Reading the Interface of a Nanobody Against a Bacterial DUF5615 Protein

An arginine is the most distinctive residue of this binding site. It sits on a helix beside a lysine and a leucine, so any binder had to offer something greasy or flat to its neighborhood while coping with a positive charge. A second helix supplied the opposite character, with acidic residues next to an alanine and a leucine. The target is a DUF5615 domain-containing protein from Bacteria, the name marking a domain of unknown function. Everything below, structures and outcomes alike, was computed from predicted models and judged at the interface, not measured in a laboratory.

Target sequence: MRIKLDENLPVELVEDLQALGHEVDSVVSEGLAGQPDSIVADAARRRHRVLFTLDKGLGDIRRFPPRRHSGVVLFRLSSSRGRGAVRKAVLGSLPRIDGGRVAGRLLVVTEGSIRARR

The binder is a nanobody, a single antibody domain that reaches its target mainly through three loops, CDR1 to CDR3. Residues in both chains are numbered sequentially along the sequences shown.

Starting nanobody: QVQLQESGGGLVQAGGSLRLSCAASGNISSSDNMGWYRQAPGKEREFVAGIIIFGVTGYADSVKGRFTISRDNAKNTVYLQMNSLKPEDTAVYYCAVLKKGSRGSVLGAEYWGQGTQVTVSS

Predicted complex (target, then binder):
Amino acid sequence: MRIKLDENLPVELVEDLQALGHEVDSVVSEGLAGQPDSIVADAARRRHRVLFTLDKGLGDIRRFPPRRHSGVVLFRLSSSRGRGAVRKAVLGSLPRIDGGRVAGRLLVVTEGSIRARR
Amino acid sequence: QVQLQESGGGLVQAGGSLRLSCAASGNISSSDNMGWYRQAPGKEREFVAGIIIFGVTGYADSVKGRFTISRDNAKNTVYLQMNSLKPEDTAVYYCAVLKKGSRGSVLGAEYWGQGTQVTVSS
């Protein structure tokens, strides 16, 4: 996959995902940290990247219709106990994420499920 | 400093199997990302398989289902089990360790082995 990491995801994921063969950049590395959701979503769309995020606002299909982006994976994790737990949860979810089926879709990922929203 | 030594390459018939090994020494831990890359003549080096923290693995589409990466943390050794080999798999195979950058940087150090030749005959 070609992936953009939102600022609230652990930076360690950049090198983790690259080591698994993905093309990865981050909102932080592009100087977009702290920018509105629309700016971040546009940056991912313009680069044809799947946006990985914890931000529930990016899950609002009325504001960010799936046809207007190259895919969004929203992680809805029940624990926010730290970077290590988030890193582990994201990496553990990768086998369930259909990389070829993410474009133009919103995937909502929990510890127990993945749901596609249209 | 990290030093890498690949072994297990050779000549094999199509459909056959090989197991590559990469012994790592020096400043290395079980949390360092390790992987296999290959370079065929006239082509750029390409990703084959990686293994990272929590035992998570990843594969290039061209090898998925045929190759398996694994790690023995006690020996600091990474393996690539290569099954159902095809002539297209012919390349020099390189082991790599990608250490993470410091201070939140995405830049890190790359360490590469000398490579081992895999040749698959039809």
């Amino acid at each position: 996959m070609r992936i953009k990491l939102d600022e609230n995801l652990p930076v360690e994921l950049v090198e983790d995902l690259q080591a698994l063969g993905h093309e990865v950049d981050s909102v932080v590395s592009e100087g977009l940290a702290g920018q509105p959701d629309s700016i971040v979503a546009d940056a991912a769309r313009r680069r044809h990247r799947v946006l990985f995020t914890l931000d529930k606002g990016l899950g609002d299909i009325r504001r960010f219709p799936p046809r207007r982006h190259s895919g969004v994976v929203l992680f809805r994790l029940s624990s926010s106990r730290g970077r290590g737990a988030v890193r582990k949860a994201v990496l553990g979810s990768l086998p369930r994420i259909d990389g070829g089926r993410v474009a133009g879709r919103l995937l909502v990922v929990t510890e127990g499920s993945i749901r596609a929203r249209r | 400093q990290v030093q890498l030594q690949e072994s297990g390459g050779g000549l094999v018939q199509a459909g056959g199997s090989l197991r590559l090994s990469c012994a790592a020494s020096g400043n290395i831990s079980s949390s360092d990302n390790m992987g296999w890359y290959r370079q065929a003549p006239g082509k750029e080096r390409e990703f084959v398989a990686g293994i990272i923290i929590f035992g998570v693995t990843g594969y290039a589409d061209s090898v998925k289902g045929r190759f398996t990466i694994s790690r023995d943390n006690a020996k600091n050794t990474v393996y690539l089990q290569m099954n159902s080999l095809k002539p297209e798999d012919t390349a020099v195979y390189y082991c790599a360790v990608l250490k993470k950058g410091s201070r939140g940087s995405v830049l890190g150090a790359e360490y590469w082995g000398q490579g081992t030749q895999v040749t698959v005959s039809s």

The arginine is Arg87 of the target, with Lys88 and Leu91 beside it; the acidic side is Glu12, Glu15 and Asp16, next to Ala19 and Leu20. In the starting model, the binder's CDR2 covered the first group: Phe54 lay against Arg87, Lys88 and Leu91, Ile53 against Arg87, Ile52 against Asp16, Leu20 and Leu91, and Val56 against Leu20. Lys100 in CDR3 served the acidic side, with a salt bridge to Asp16 and a hydrogen bond to the backbone of Glu12, though its charge also sat close to Arg87. Asn33 in CDR1 and Phe47 in the framework rested on Ala19. This design was the first reference.

The first swap was L107I, in CDR3. It was the L107I variant whose binding to the target was assessed here, and that binding was predicted to be on par with that of the reference, which stayed in place. Leu107 had made no steady contact with the target, and Ile107 only grazed Glu15. Leucine and isoleucine are equally large and equally greasy, which probably explains the small effect. Lys100 lost its hydrogen bond to the Glu12 backbone in this model, without a visible cost.

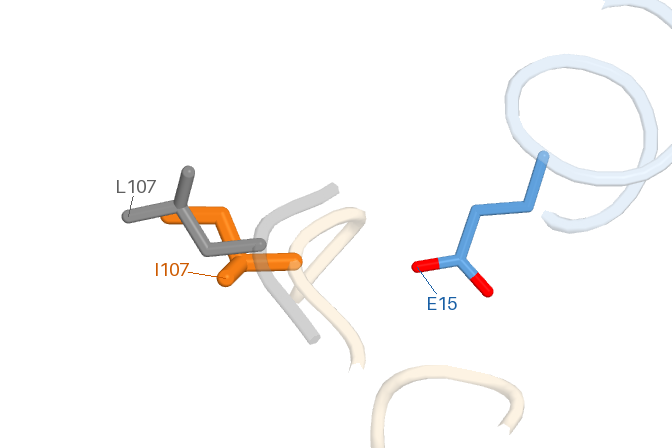
Close-up of L107I near target residue Glu15, with the old side chain in gray, the new one in orange and the target's residue in blue. Dashes in these pictures mark polar contacts in a single prediction; only those that persist from model to model count as bonds in the text.

Next came G101S, also in CDR3 and adjacent to Lys100. With G101S made, recognition of the target was predicted to continue unaltered, and the reference was kept. Gly101 had lightly touched Glu15; Ser101 had no steady contact. The neighboring Lys100 lost its salt bridge to Asp16, its hydrogen bond to the Glu12 backbone and its packing on Glu15. Such losses might have been expected to hurt, so the contacts do not explain the tie.

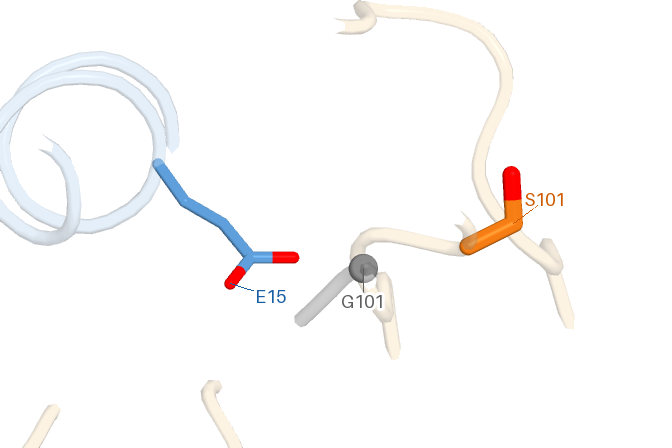
Close-up of G101S, drawn with target residue Glu15.

T57N changed a CDR2 residue at the edge of the patch around the target's Leu20. The T57N variant showed poorer predicted binding, and the reference stood. Thr57 had made only slight contact with Leu20. The model could not place the variant reliably, so there were no new contacts to read. Asparagine is more polar than threonine, which may suit a spot beside a leucine less well.

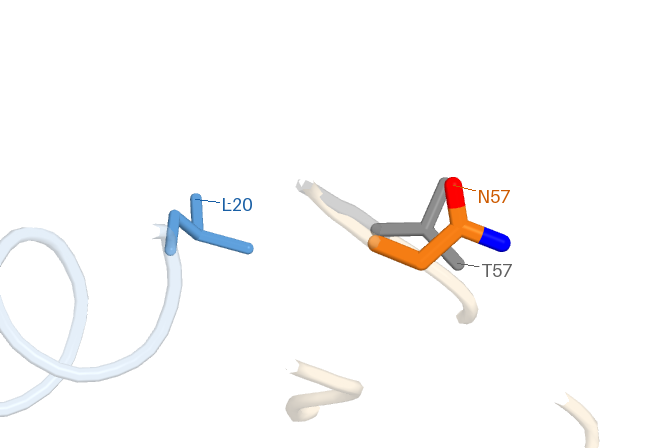
Close-up of T57N beside target residue Leu20.

F54W exchanged one aromatic residue for a larger one in CDR2, over the target's Arg87. The calculations indicated that F54W favored complex formation with the target, and this variant became the new reference. Trp54 kept the partners of Phe54, namely Arg87, Lys88 and Leu91, while Lys100 lost its hydrogen bond to the Glu12 backbone. Since the partners were the same, the likely gain was the broader aromatic surface laid against them.

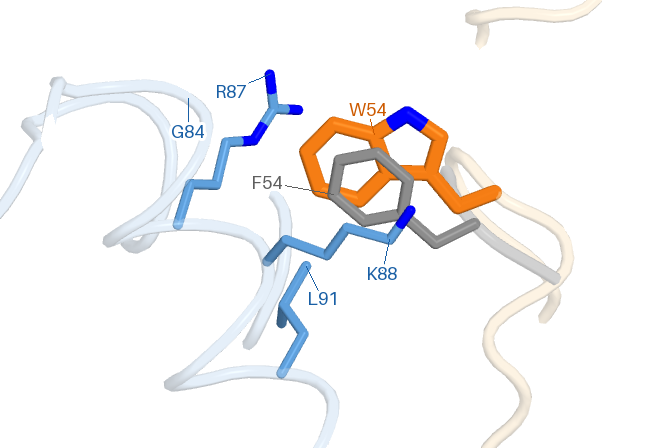
Close-up of F54W with target residues Gly84, Arg87, Lys88 and Leu91.

G50V placed a branched side chain at the base of CDR2, where there had been none. The G50V mutant was expected to bind the target far less avidly than the reference, which was retained. Gly50 had lightly touched the target's Ala19 and Leu20. No dependable placement emerged for the variant, so its contacts are unknown. Valine is much bulkier than glycine, and a lack of room is a reasonable inference.

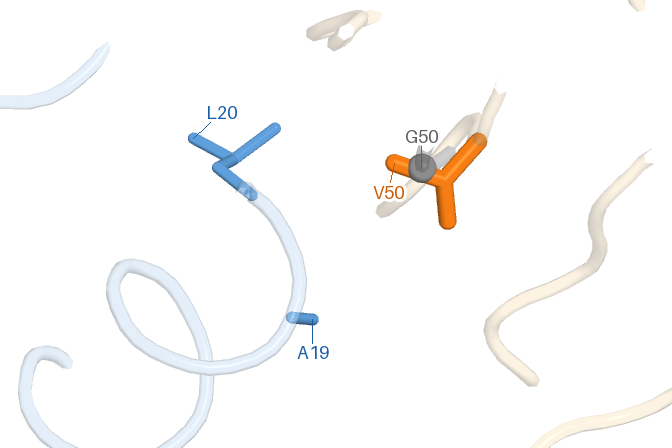
Close-up of G50V near target residues Ala19 and Leu20.

K100R kept the positive charge in CDR3 but changed its carrier. It was the K100R variant whose binding to the target was assessed here, and that binding was predicted to be stronger than that of the reference; the swap was carried forward. In the reference, Lys100 had packed on Glu15 and formed a salt bridge with it. Arg100 formed salt bridges with both Glu15 and Asp16 and a hydrogen bond to the Glu12 backbone. Arginine's larger charged group probably served this acidic cluster better, even with Arg87's like charge still close by.

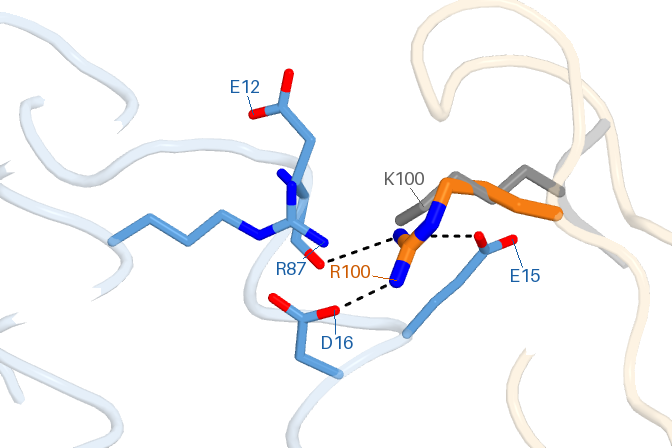
Close-up of K100R among target residues Glu12, Glu15, Asp16 and Arg87.

G58A added a single methyl group late in CDR2. With G58A made, recognition of the target was predicted to deteriorate greatly, and the reference remained. Gly58 had barely met Leu20 of the target, and the variant had no trustworthy pose. So small an addition with so large an effect hints that the position tolerates little bulk, but the contacts cannot confirm it.

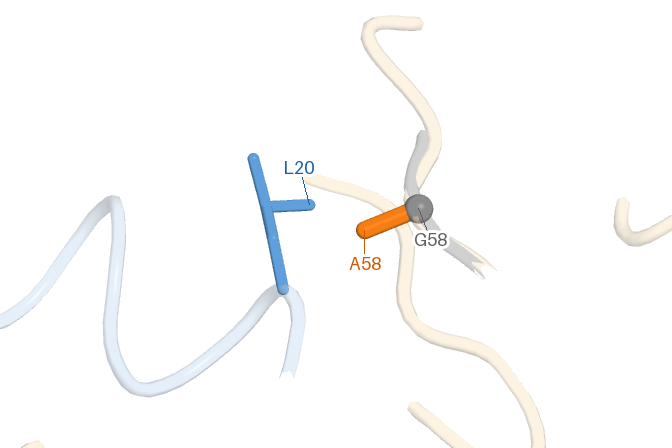
Close-up of G58A near target residue Leu20, with the variant laid onto the earlier design's pose.

W54F returned position 54 to its starting residue, now with Arg100 present. The W54F variant showed poorer predicted binding, and Trp54 was kept. Trp54 had packed on Arg87, Lys88 and Leu91; Phe54 held only Lys88 and Leu91. Elsewhere, Phe47 gained packing on Ala19 and Leu98 lost it. The smaller ring's loss of Arg87 is the likeliest reason.

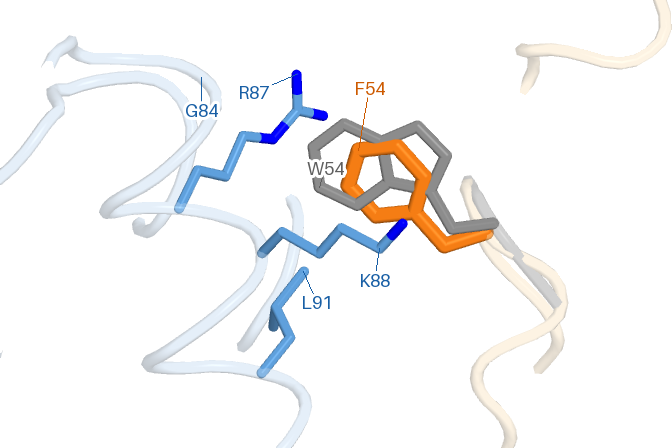
Close-up of W54F with target residues Gly84, Arg87, Lys88 and Leu91.

R103I removed a positive charge from CDR3. The calculations indicated that R103I strongly disfavored complex formation with the target, so the reference was unchanged. Arg103 had made no steady contact with the target, and the variant could not be positioned with confidence. The contacts therefore do not explain the result; trading a charged residue for a greasy one may have disturbed the loop itself.

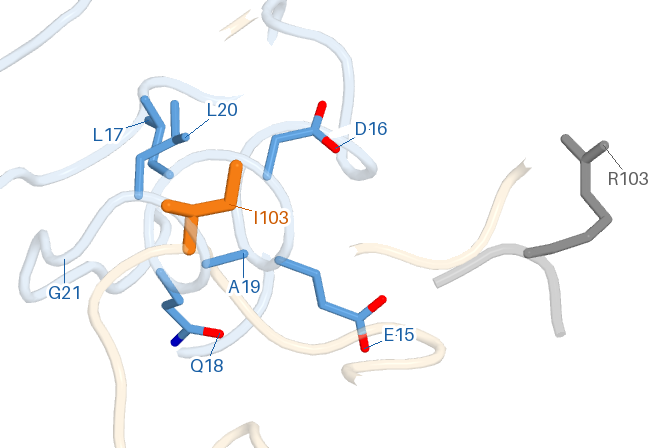
Close-up of R103I near target residues Glu15 to Gly21, with the variant laid onto the earlier design's pose.

G50D revisited the base of CDR2, this time with an acidic side chain. The G50D mutant was expected to bind the target far less avidly than the reference, which was kept. Gly50 had made light contact with Ala19 and Leu20, and again the variant gave no reliable pose. Aspartate brings both bulk and charge to a spot beside greasy residues. As valine also failed in prediction here, size is the simpler shared explanation.

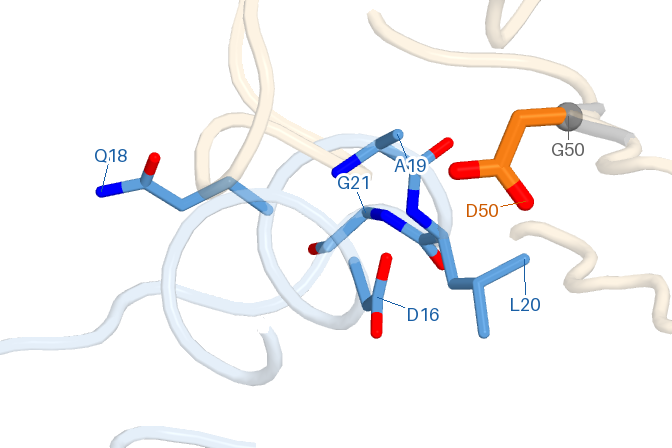
Close-up of G50D near target residues Asp16, Gln18, Ala19, Leu20 and Gly21, with the variant laid onto the earlier design's pose.

V56F put an aromatic ring in CDR2 in place of a small greasy residue. It was the V56F variant whose binding to the target was assessed here, and that binding was predicted to be stronger than that of the reference, so Phe56 was carried forward. Val56 had packed on Leu20 and Leu91; Phe56 packed on Lys88, Leu91 and Gly92. Ile53 lost its packing on Arg87, and Leu98 its packing on Ala19. The larger aromatic surface plausibly outweighed those losses.

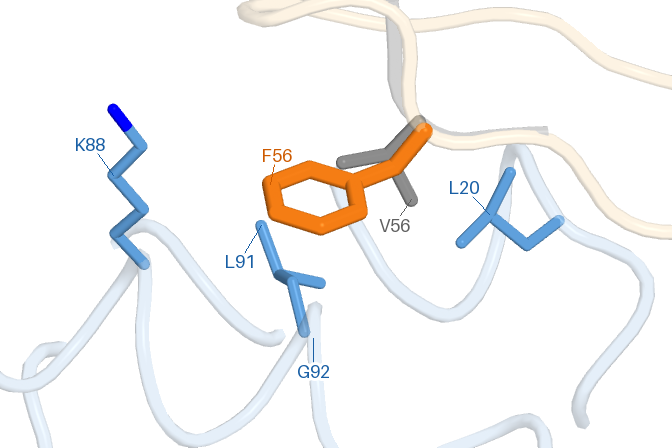
Close-up of V56F with target residues Leu20, Lys88, Leu91 and Gly92.

Y59F removed one hydroxyl group at the end of CDR2. With Y59F made, recognition of the target was predicted to continue unaltered, and the reference stayed. Both Tyr59 and Phe59 only brushed Leu20. The hydroxyl apparently did little for binding, as its absence left that slight contact in place.

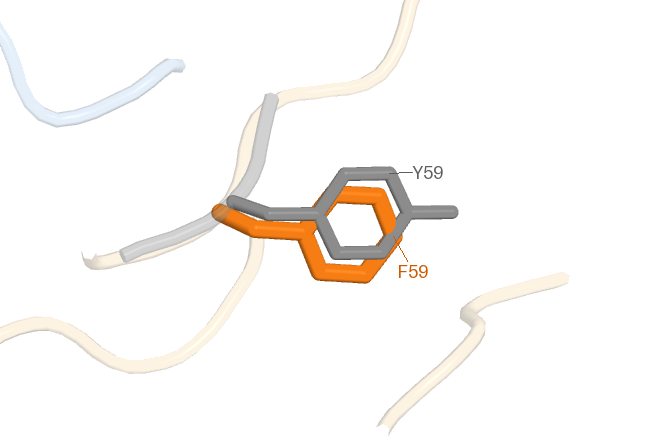
Close-up of Y59F, where no target residue is close enough to be drawn.

I52L rearranged a greasy side chain at the center of CDR2 without changing its size. The I52L variant showed poorer predicted binding, and Ile52 was kept. Both residues packed on Asp16, Leu20 and Leu91, so the list of partners does not account for the drop. The difference in side-chain shape may matter in this spot.

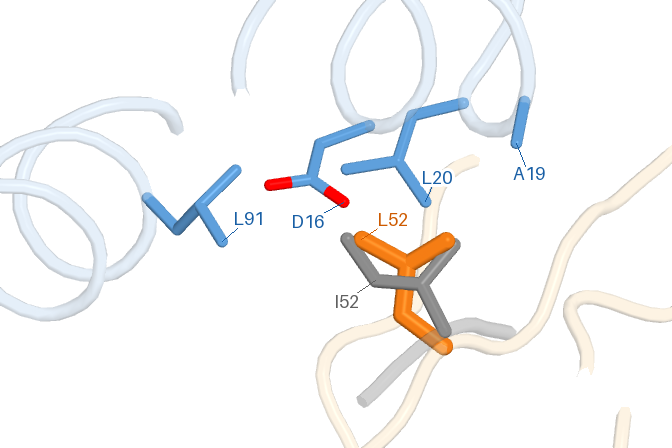
Close-up of I52L with target residues Asp16, Ala19, Leu20 and Leu91.

N33D + G55D + L98G altered CDR1, CDR2 and CDR3 together. The calculations indicated that N33D + G55D + L98G favored complex formation with the target, and all three swaps entered the new reference. Asp33 packed on Ala19 as Asn33 had, residue 55 had no steady contact before or after, and Gly98 gave up Leu98's light touch on Ala19. Arg100, itself unchanged, gained packing on Asp16, which may have helped. The swaps were not separated, so none can be credited alone.

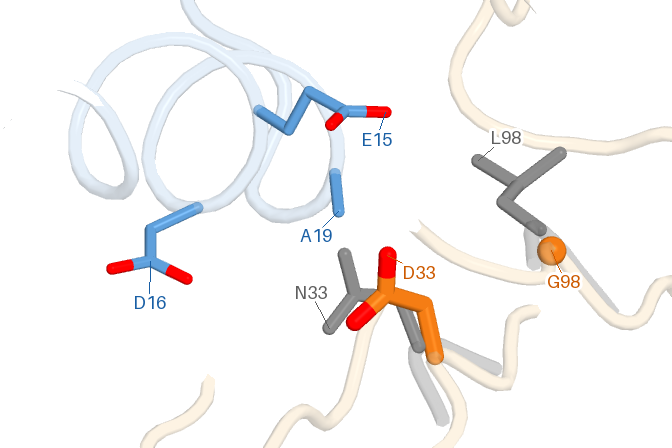
Close-up of N33D and L98G near target residues Glu15, Asp16 and Ala19.

I51L changed another greasy CDR2 residue, one that had only skimmed the target's Leu20. The I51L mutant was expected to bind the target far less avidly than the reference, which held its place. The variant had no dependable pose, and so slight a contact cannot explain so large a drop. Ile51 may matter more for the shape of CDR2 than for touching the target.

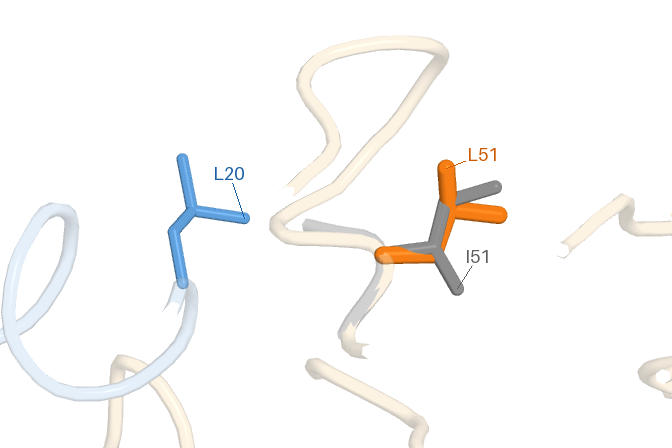
Close-up of I51L near target residue Leu20, with the variant laid onto the earlier design's pose.

W54F + F56V + R100K restored the starting residues at three positions at once. It was this variant whose binding to the target was assessed here, and that binding was predicted to be weaker than that of the reference, which was kept. Phe54 held Lys88 and Leu91 but not Arg87; Val56 returned to Leu20 and Leu91, leaving Lys88 and Gly92. Lys100 lost Arg100's salt bridge to Asp16 and its packing on Glu15 and Asp16, yet remained close to Arg87's like charge. Ile53 regained Arg87, while Asp33 now sat near the like charge of Asp16. The smaller aromatic surface and the lost salt bridge probably both contributed, in shares this variant cannot divide.

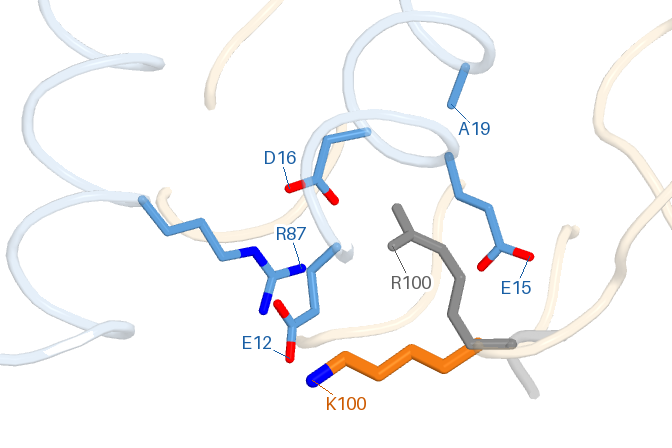
Close-up of R100K with target residues Glu12, Glu15, Asp16, Ala19 and Arg87.

The overall best was therefore the reference carrying N33D + F54W + G55D + V56F + L98G + K100R, predicted to bind far better than the starting design.

Final nanobody: QVQLQESGGGLVQAGGSLRLSCAASGNISSSDDMGWYRQAPGKEREFVAGIIIWDFTGYADSVKGRFTISRDNAKNTVYLQMNSLKPEDTAVYYCAVGKRGSRGSVLGAEYWGQGTQVTVSS

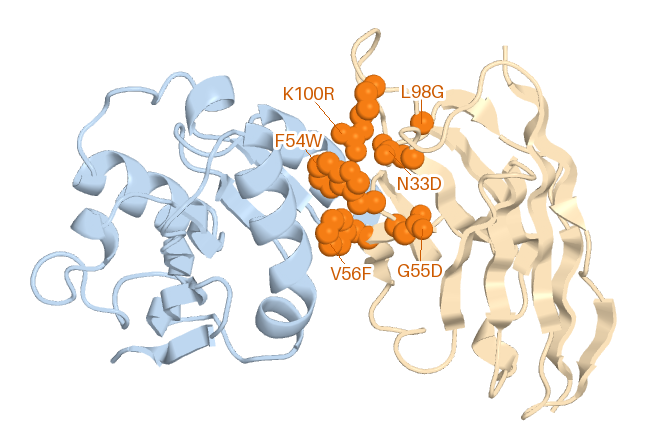
The whole final complex, with the target in pale blue, the binder in pale orange and the side chains that differ from the start as orange spheres.

What does this target want from a binder? The predictions favor a broad aromatic surface over the helix bearing Arg87, Lys88 and Leu91: tryptophan at position 54 and phenylalanine at 56, with isoleucine at 52 filling in against Asp16, Leu20 and Leu91. They favor arginine at 100, where it can pair with the acidic side of the site, in the final model through Asp16. Phe47 against Leu20 and Gly21, and Lys64 in a salt bridge with Asp98, complete the modelled interface without having been varied. Asp33, Asp55 and Gly98 belong to the best design, but their separate worth is unknown. The predictions advise against adding bulk at Gly50 or Gly58, and against replacing Ile51 with leucine or Arg103 with isoleucine, even though these residues touch the target little or not at all. Thr57 is better not turned into asparagine. Leu107, Gly101 and Tyr59 tolerated the one swap tried at each. The broader lesson is that, in these models, larger aromatics and a well-placed positive charge helped where they met the target, while the residues that may support the loops were best left alone.